# A nanobody on the loops and strands of a cupin

The surface this nanobody covers belongs to a cupin domain-containing protein from Bacteroidota. It is a patchwork of strands and loops, where several acidic side chains lie among basic ones, a glycine and a pair of greasy residues. The sequence shown may be just one domain of the protein.

Target: MSEIKSTDATPQRPDGERVLDASITEIDINAFIEKIKSESTWKDSDRNSMTIHKSEQLVVVLIGLHEGAEMKPHKAGGILSLQVLHGKIDFIAEDKKTTMKKGNMLVLHENIFHNVIALEESFLLLSIAKVKEAG

Starting nanobody: EVQLVESGGGLVQTGGSLRLSCTASGSLLNFLAMGWYRQVPGTQYELVAGISRSGHTRYEDSVKGRFTISRDNAKNTLYLQMNSLKPEDTGMYYCAGLGRETRLYSWGQGTQVTVSS

Folding the sequences together gives this model.
């Protein structure tokens, strides 16, 4: 029952006044993991994901991967942070393979090709600090 | 080292169908995942369809509803049923598998698919 049911278009500001500054957004990642697992995409695909925050400067994505799922080599338009919440993955960048499990995190500079292979069912928290010129 | 051999490519008219096969020299259960990749000349490889060891599938958006990946573990064979083919589906198609213990990919030699208008 919180201020989340506010009538405002942006519930981050429960004061009832429209303010241009950023507000606090609370996110229950465990609830989002359950939501990912409940969606038909999780059953019908090797993965599912949810964007849990998106602004001009920061994107946060929760990613679920079934065993054997691979995120193809790609590069991000910003600095990325990847944290393993559950499971085990291989993270591959610049011919280096890093095996990561729960509690492990890495930070990767922009424009470096990377891919991820899930060695078992895994949930990952991805944050990207966007570079405006990269667009 | 597991060998993968593709077959079933060829020339087909727009709207036609092809079924690609990929036979492995060993059990498909030795892979974490397998898939079909394609390369259009001058481009990078793209995953067309994948299937994990547990049977979860993934498809490139442009082929969803038209292509179906499947396997027959008794025959050590991976399939791609390709329906409603379009000229943009033209390319070299490769079977690939990610070794469960090695964590290395094995690739086939490829089979050409050409879709005429």
């Amino acid at each position: 029952m919180s201020e989340i049911k506010s009538t405002d278009a942006t519930p981050q500001r429960p004061d009832g006044e429209r303010v241009l500054d950023a507000s606090i957004t609370e996110i229950d990642i465990n609830a989002f993991i359950e939501k990912i697992k409940s969606e038909s995409t999780w059953k019908d695909s090797d993965r599912n994901s949810m964007t849990i925050h998106k602004s001009e400067q920061l994107v946060v994505v929760l990613i679920g991967l079934h065993e054997g799922a691979e995120m193809k080599p790609h590069k991000a338009g910003g600095i990325l942070s990847l944290q393993v919440l559950h499971g085990k993955i291989d993270f591959i960048a610049e011919d280096k393979k890093t095996t990561m499990k729960k509690g492990n995190m890495l930070v990767l500079h922009e424009n470096i090709f990377h891919n991820v292979i899930a060695l078992e069912e895994s949930f990952l928290l991805l944050s990207i600090a966007k570079v405006k010129e990269a667009g | 080292e597991v060998q993968l051999v593709e077959s079933g490519g060829g020339l087909v008219q727009t709207g036609g169908s092809l079924r690609l096969s990929c036979t492995a020299s060993g059990s498909l259960l030795n892979f974490l995942a397998m898939g079909w990749y394609r390369q259009v000349p001058g481009t990078q490889y793209e995953l067309v369809a994948g299937i994990s060891r547990s049977g979860h599938t993934r498809y490139e958006d442009s082929v969803k509803g038209r292509f179906t990946i499947s396997r027959d573990n008794a025959k050590n064979t991976l399939y791609l049923q390709m329906n409603s083919l379009k000229p943009e589906d033209t390319g070299m198609y490769y079977c690939a598998g990610l070794g469960r213990e090695t964590r290395l990919y094995s690739w086939g030699q490829g089979t050409q698919v050409t879709v005429s208008s």

All structures here are computed, and every verdict on binding comes from a predicted interface score, not a measurement. Residues are numbered sequentially along each chain, without an antibody numbering scheme.

At the start, the nanobody's CDR1 loop lies over the target's E67, G68 and L119. CDR2 runs beside D46, R47 and H66, with a backbone-to-backbone hydrogen bond from the nanobody's T57 to D46. CDR3 reaches E70, D90, I117 and L119. Each mutant carries one edit to the best design so far, which to begin with is the starting nanobody.

## Contacts across the three binding loops

The first mutant, Y105G in CDR3, is inferior by the score. The tyrosine makes a hydrogen bond to the target's E70, and with glycine in its place the model finds no convincing way to dock the nanobody. Losing that polar contact is a plausible cause, though glycine may also loosen the loop.

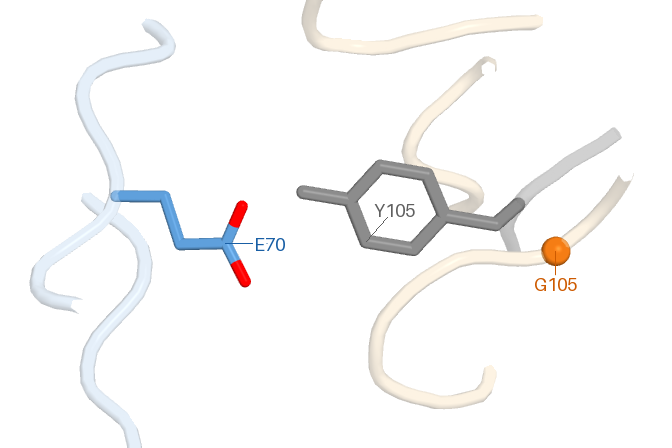
Y105G beside E70, with the old side chain in gray, the new one in orange and the target's residues in blue. Only one of the repeated predictions is pictured each time, with dashes for its possible hydrogen bonds; some don't hold up in repeat predictions, and the text doesn't count them.

R58H, in CDR2, comes out about level by the score. The arginine rests against the target's D46 and R47, bringing two positive charges close together. Histidine keeps both packing contacts without the like-charge pairing, so that repulsion seems to cost little. The best design so far keeps R58.

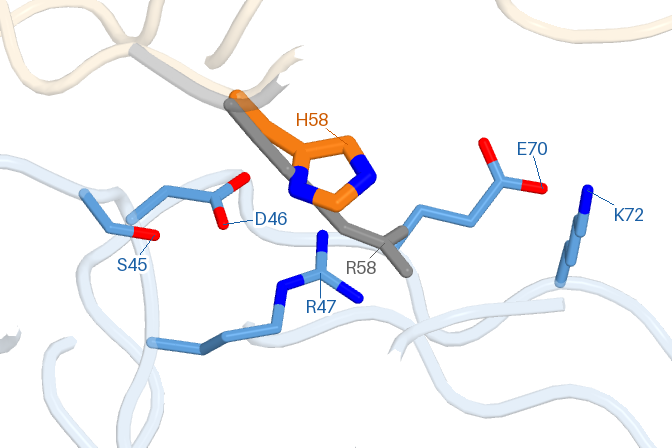
R58H with the target's S45, D46, R47, E70 and K72.

In CDR1, L32F gives a mutant that is inferior by the score. Leucine nestles against the target's E67, G68 and L119, whereas the phenylalanine mutant has no reliable pose. Both residues are hydrophobic, so the rigid, larger ring may simply be the wrong shape.

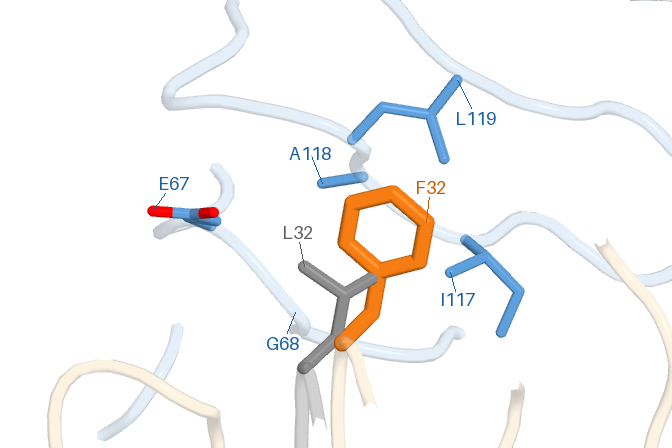
L32F with the target's E67, G68, I117, A118 and L119.

By the score, L32I is also inferior. Isoleucine has the same volume as leucine but branches closer to the backbone, and the fit against the target's E67, G68 and L119 gives way to an uncertain placement. This suggests that the spot selects for shape as well as greasiness.

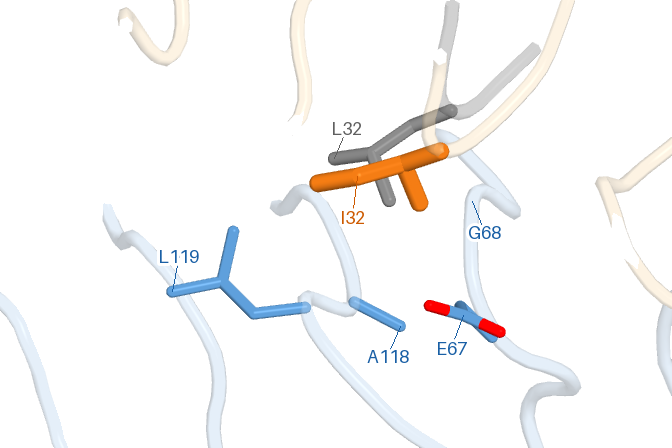
L32I with the target's E67, G68, A118 and L119.

Back in CDR2, the H56S mutant is inferior by the score. The histidine ring lies against the target's D46 and H66, and with serine the complex is no longer predicted with confidence. Serine is probably too short to supply the same packing surface.

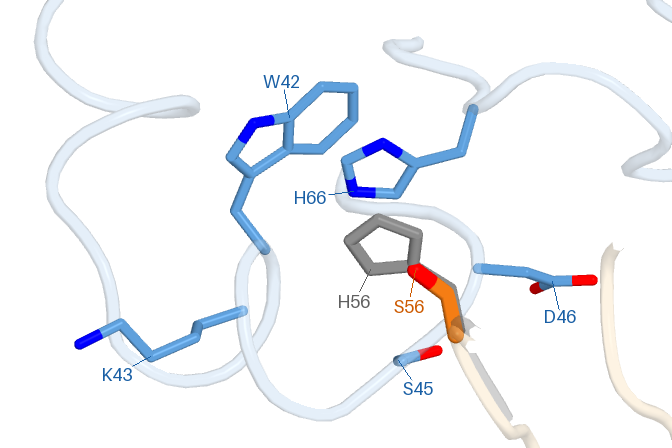
H56S laid onto the earlier design's pose, near the target's W42, K43, S45, D46 and H66.

## CDR3 and the target's charged strands

R103T proves inferior by the score. The arginine forms a salt bridge with the target's D90 and leans on L119, while sitting near the positive K97. Threonine has neither the charge nor the reach, and the mutant lacks a dependable pose.

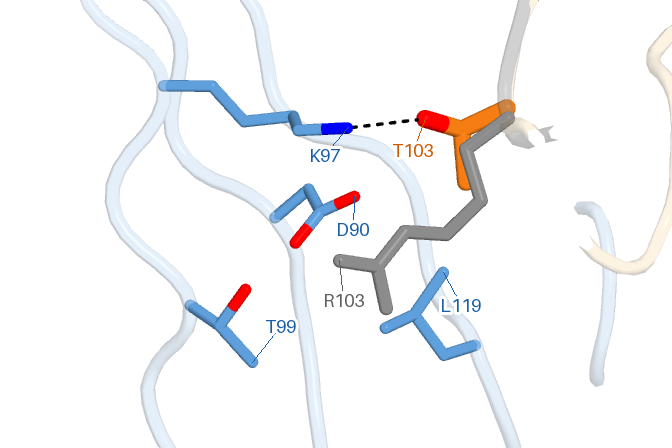
R103T with the target's D90, K97, T99 and L119.

Putting tryptophan there, R103W, yields an inferior mutant by the score. A broad ring could in principle cover the target's L119, but it cannot replace the salt bridge to D90. The model does not settle on a docking arrangement.

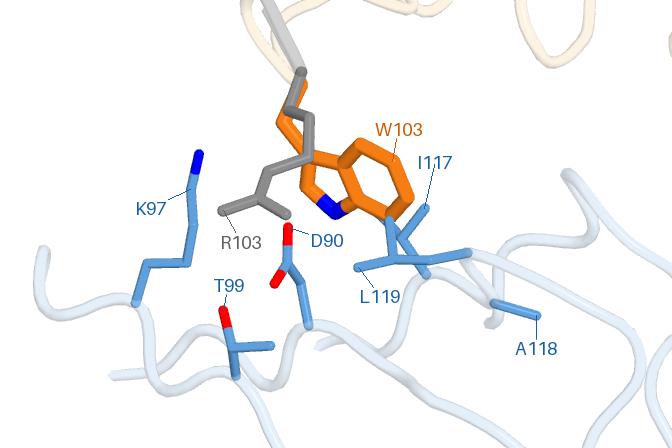
R103W laid onto the earlier design's pose, near the target's D90, K97, T99, I117, A118 and L119.

The charge reversal R103D is inferior by the score too, again with no trustworthy pose. Aspartate might seem a good match for the target's K97, but it is short and would put a negative charge near D90. Pairing with D90 appears to matter more than avoiding K97.

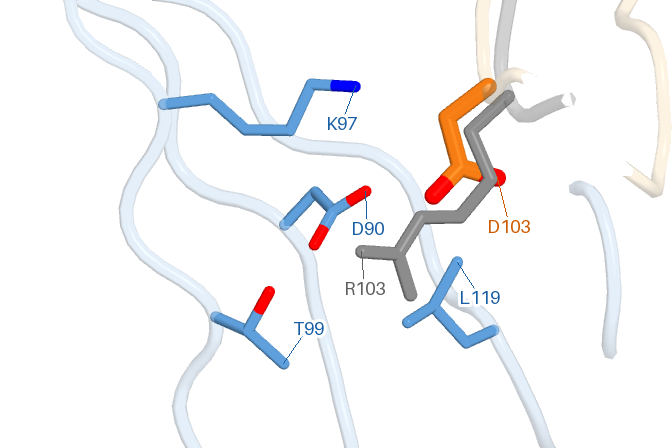
R103D laid onto the earlier design's pose, near the target's D90, K97, T99 and L119.

Two positions along, Y105L is inferior by the score. Leucine retains some of tyrosine's bulk but cannot hydrogen bond to the target's E70, and the docking becomes uncertain. Together with the glycine mutant, this points to a need for a polar group that can reach the glutamate.

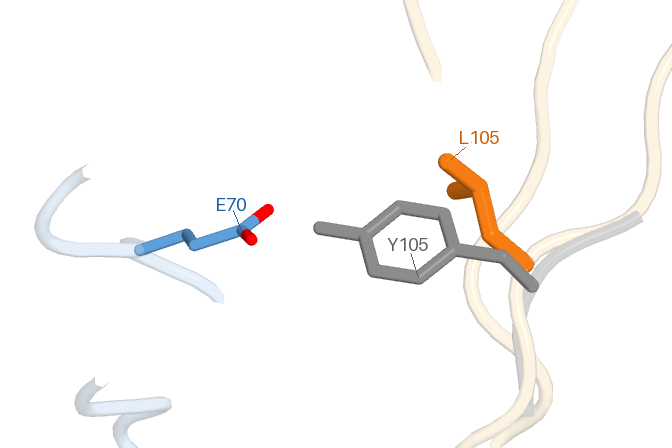
Y105L with the target's E70.

## CDR2 near E67, and CDR3 near D90

The CDR2 edit S52V is far superior by the score. Serine only grazes the target's E67, while valine fits against D46, G68 and A69. The nanobody's H56 also picks up a contact with the target's K43. A small branched hydrophobe probably fills space that serine leaves open and helps seat the loop. This mutant becomes the best design so far.

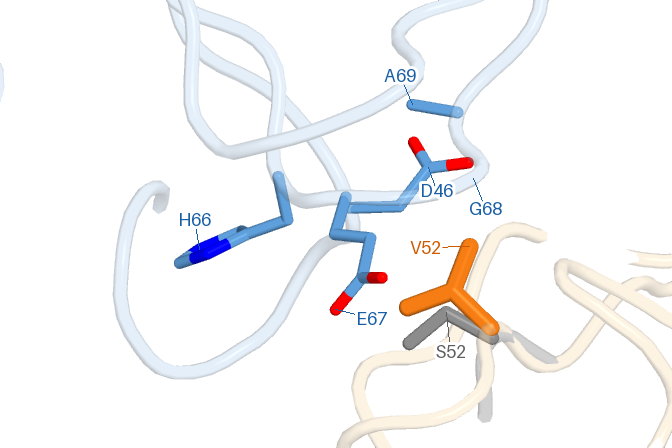
S52V with the target's D46, H66, E67, G68 and A69.

With V52 in place, R103H is inferior by the score. In the best design so far, the arginine pairs with the target's D90, hydrogen bonds to T99, makes a backbone hydrogen bond with K97 and touches L119. Histidine keeps only the L119 contact, so the lost polar network is the likely cost. Elsewhere, the nanobody's V52 lets go of D46, and its R58 comes near the like charge of the target's K72.

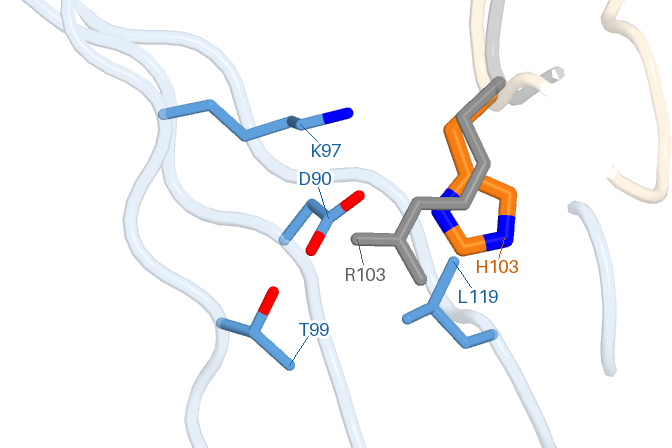
R103H with the target's D90, K97, T99 and L119.

R53N, in CDR2, leaves the score essentially unchanged. The arginine only brushes the target's E67, and asparagine holds no lasting contact, while the neighboring V52 trades D46 for E67. Position 53 seems to contribute little in this design, and R53 stays.

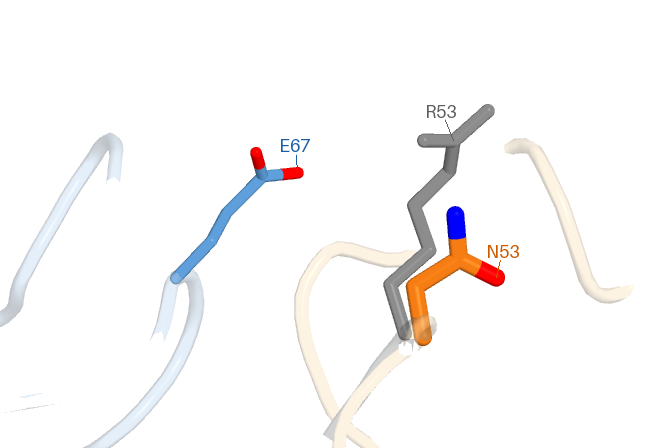
R53N with the target's E67.

Made in the V52 background, R103T is far inferior by the score. The arginine's links to the target's D90, K97, T99 and L119 give way to a complex the model cannot place with confidence. The added packing in CDR2 evidently cannot make up for such a short, uncharged residue here.

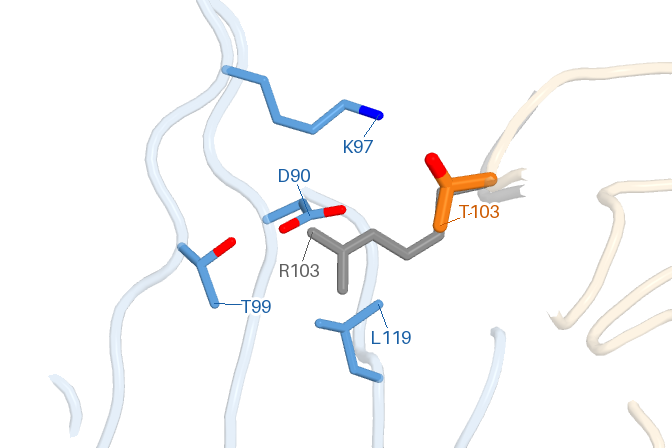
R103T laid onto the earlier design's pose, near the target's D90, K97, T99 and L119.

## CDR1 over G68, and the neighboring CDR3 contacts

A33N, in CDR1, is superior by the score. Alanine merely rests on the target's G68, whereas asparagine hydrogen bonds to its backbone. Glycine has no side chain to shield the main chain, which may be why a small amide suits the spot. Nearby, the nanobody's L32 shifts from E67 to G68, and its R53 gains a salt bridge with E67, so the benefit may be spread over several contacts. The best design so far now carries V52 and N33.

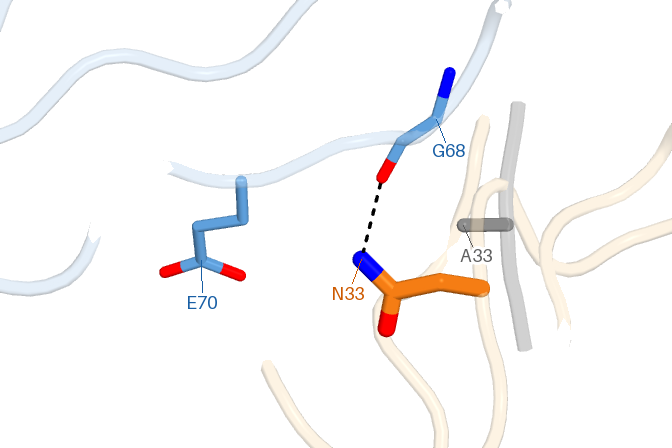
A33N with the target's G68 and E70.

Next door, the L32G mutant is far inferior by the score. Leucine covers the target's G68 and L119, and without its side chain no credible pose emerges. With a larger ring, an isomer and now glycine all falling short, leucine's particular shape looks important.

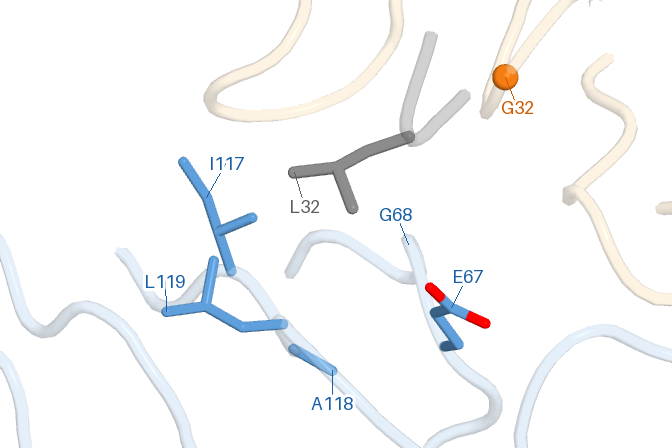
L32G laid onto the earlier design's pose, near the target's E67, G68, I117, A118 and L119.

The score barely distinguishes L98F, in CDR3, from the best design so far. Either side chain sits against the target's I117. Around it, the nanobody's L32 moves from G68 to E67, V52 loses D46, and Y105 loses its packing against E70. The ring seems tolerated but brings no net gain, and L98 stays.

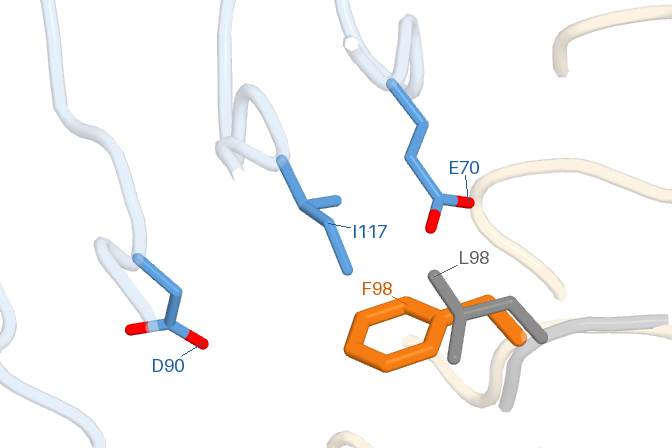
L98F with the target's E70, D90 and I117.

Y105R is superior by the score. At this stage the tyrosine lies against the target's E70 and hydrogen bonds to both E70 and K72. Arginine replaces these contacts with a salt bridge to E70. Unlike glycine or leucine, it offers the glutamate hydrogen bond donors, and its positive charge probably accounts for the edge over tyrosine. R105 joins V52 and N33 in the best design so far.

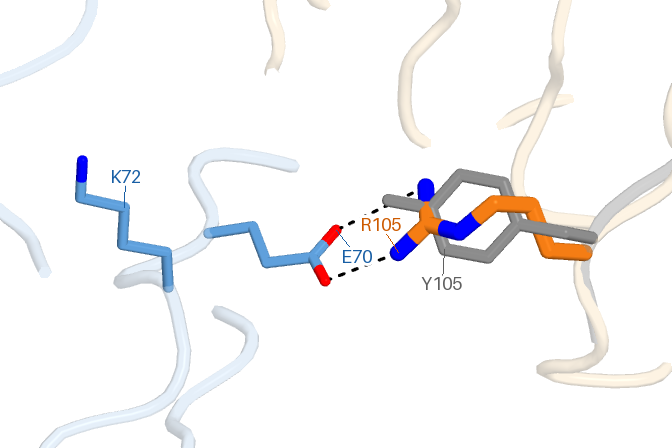
Y105R with the target's E70 and K72.

On this background, R103W is inferior by the score. This time the mutant does dock, with tryptophan lying against the target's K97 and L119. However, the salt bridge to D90 and the backbone hydrogen bond with K97 are gone, and the nanobody's L32 loses touch with L119. Packing alone appears to be a poor exchange for arginine's polar contacts.

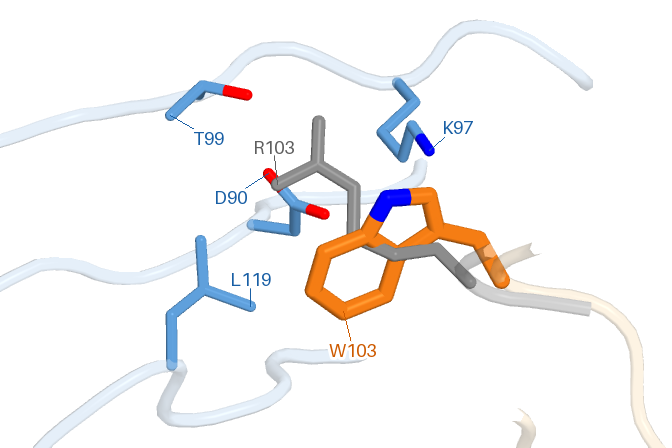
R103W with the target's D90, K97, T99 and L119.

## The whole interface

The best design overall carries S52V, A33N and Y105R. It is far superior to the starting nanobody by the score, and its interface is predicted with confidence.

Final nanobody: EVQLVESGGGLVQTGGSLRLSCTASGSLLNFLNMGWYRQVPGTQYELVAGIVRSGHTRYEDSVKGRFTISRDNAKNTLYLQMNSLKPEDTGMYYCAGLGRETRLRSWGQGTQVTVSS

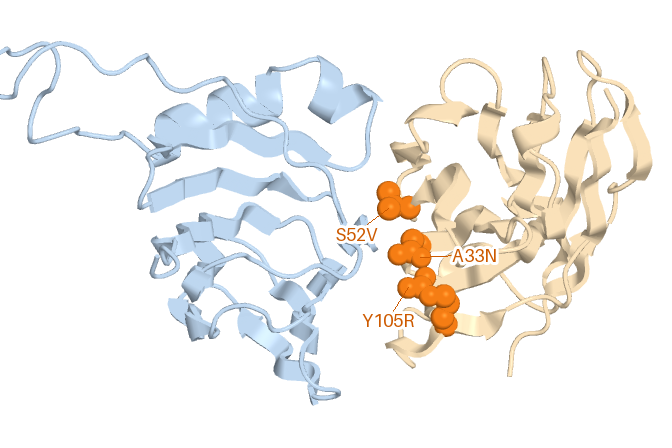
The final complex, with the target in pale blue, the nanobody in pale orange and the side chains that differ from the start as orange spheres.

The predictions favor long, positive side chains in CDR3 facing the target's acids: R103 for D90, despite the nearby K97, and R105 for E70. Around the target's G68, they favor a close fit from small and medium residues. The nanobody's L32 spans G68 and L119, V52 fills in against D46 and G68, and N33 hydrogen bonds to the G68 backbone and, in the final model, to E70.

In CDR2, the predictions prefer histidine to serine at 56, where the ring meets the target's K43, S45, D46 and H66. The T57 backbone bond to D46 persists, though no edit tests it. There is more freedom at 58 and 98, which accept histidine and phenylalanine respectively. Position 53 accepts asparagine, but that result predates its salt bridge with E67.

The changes to avoid, by these predictions, are reshaping or removing L32, trimming H56 to serine, leaving the target's E70 without a polar partner at 105, and trading R103 for a short, acidic or aromatic residue.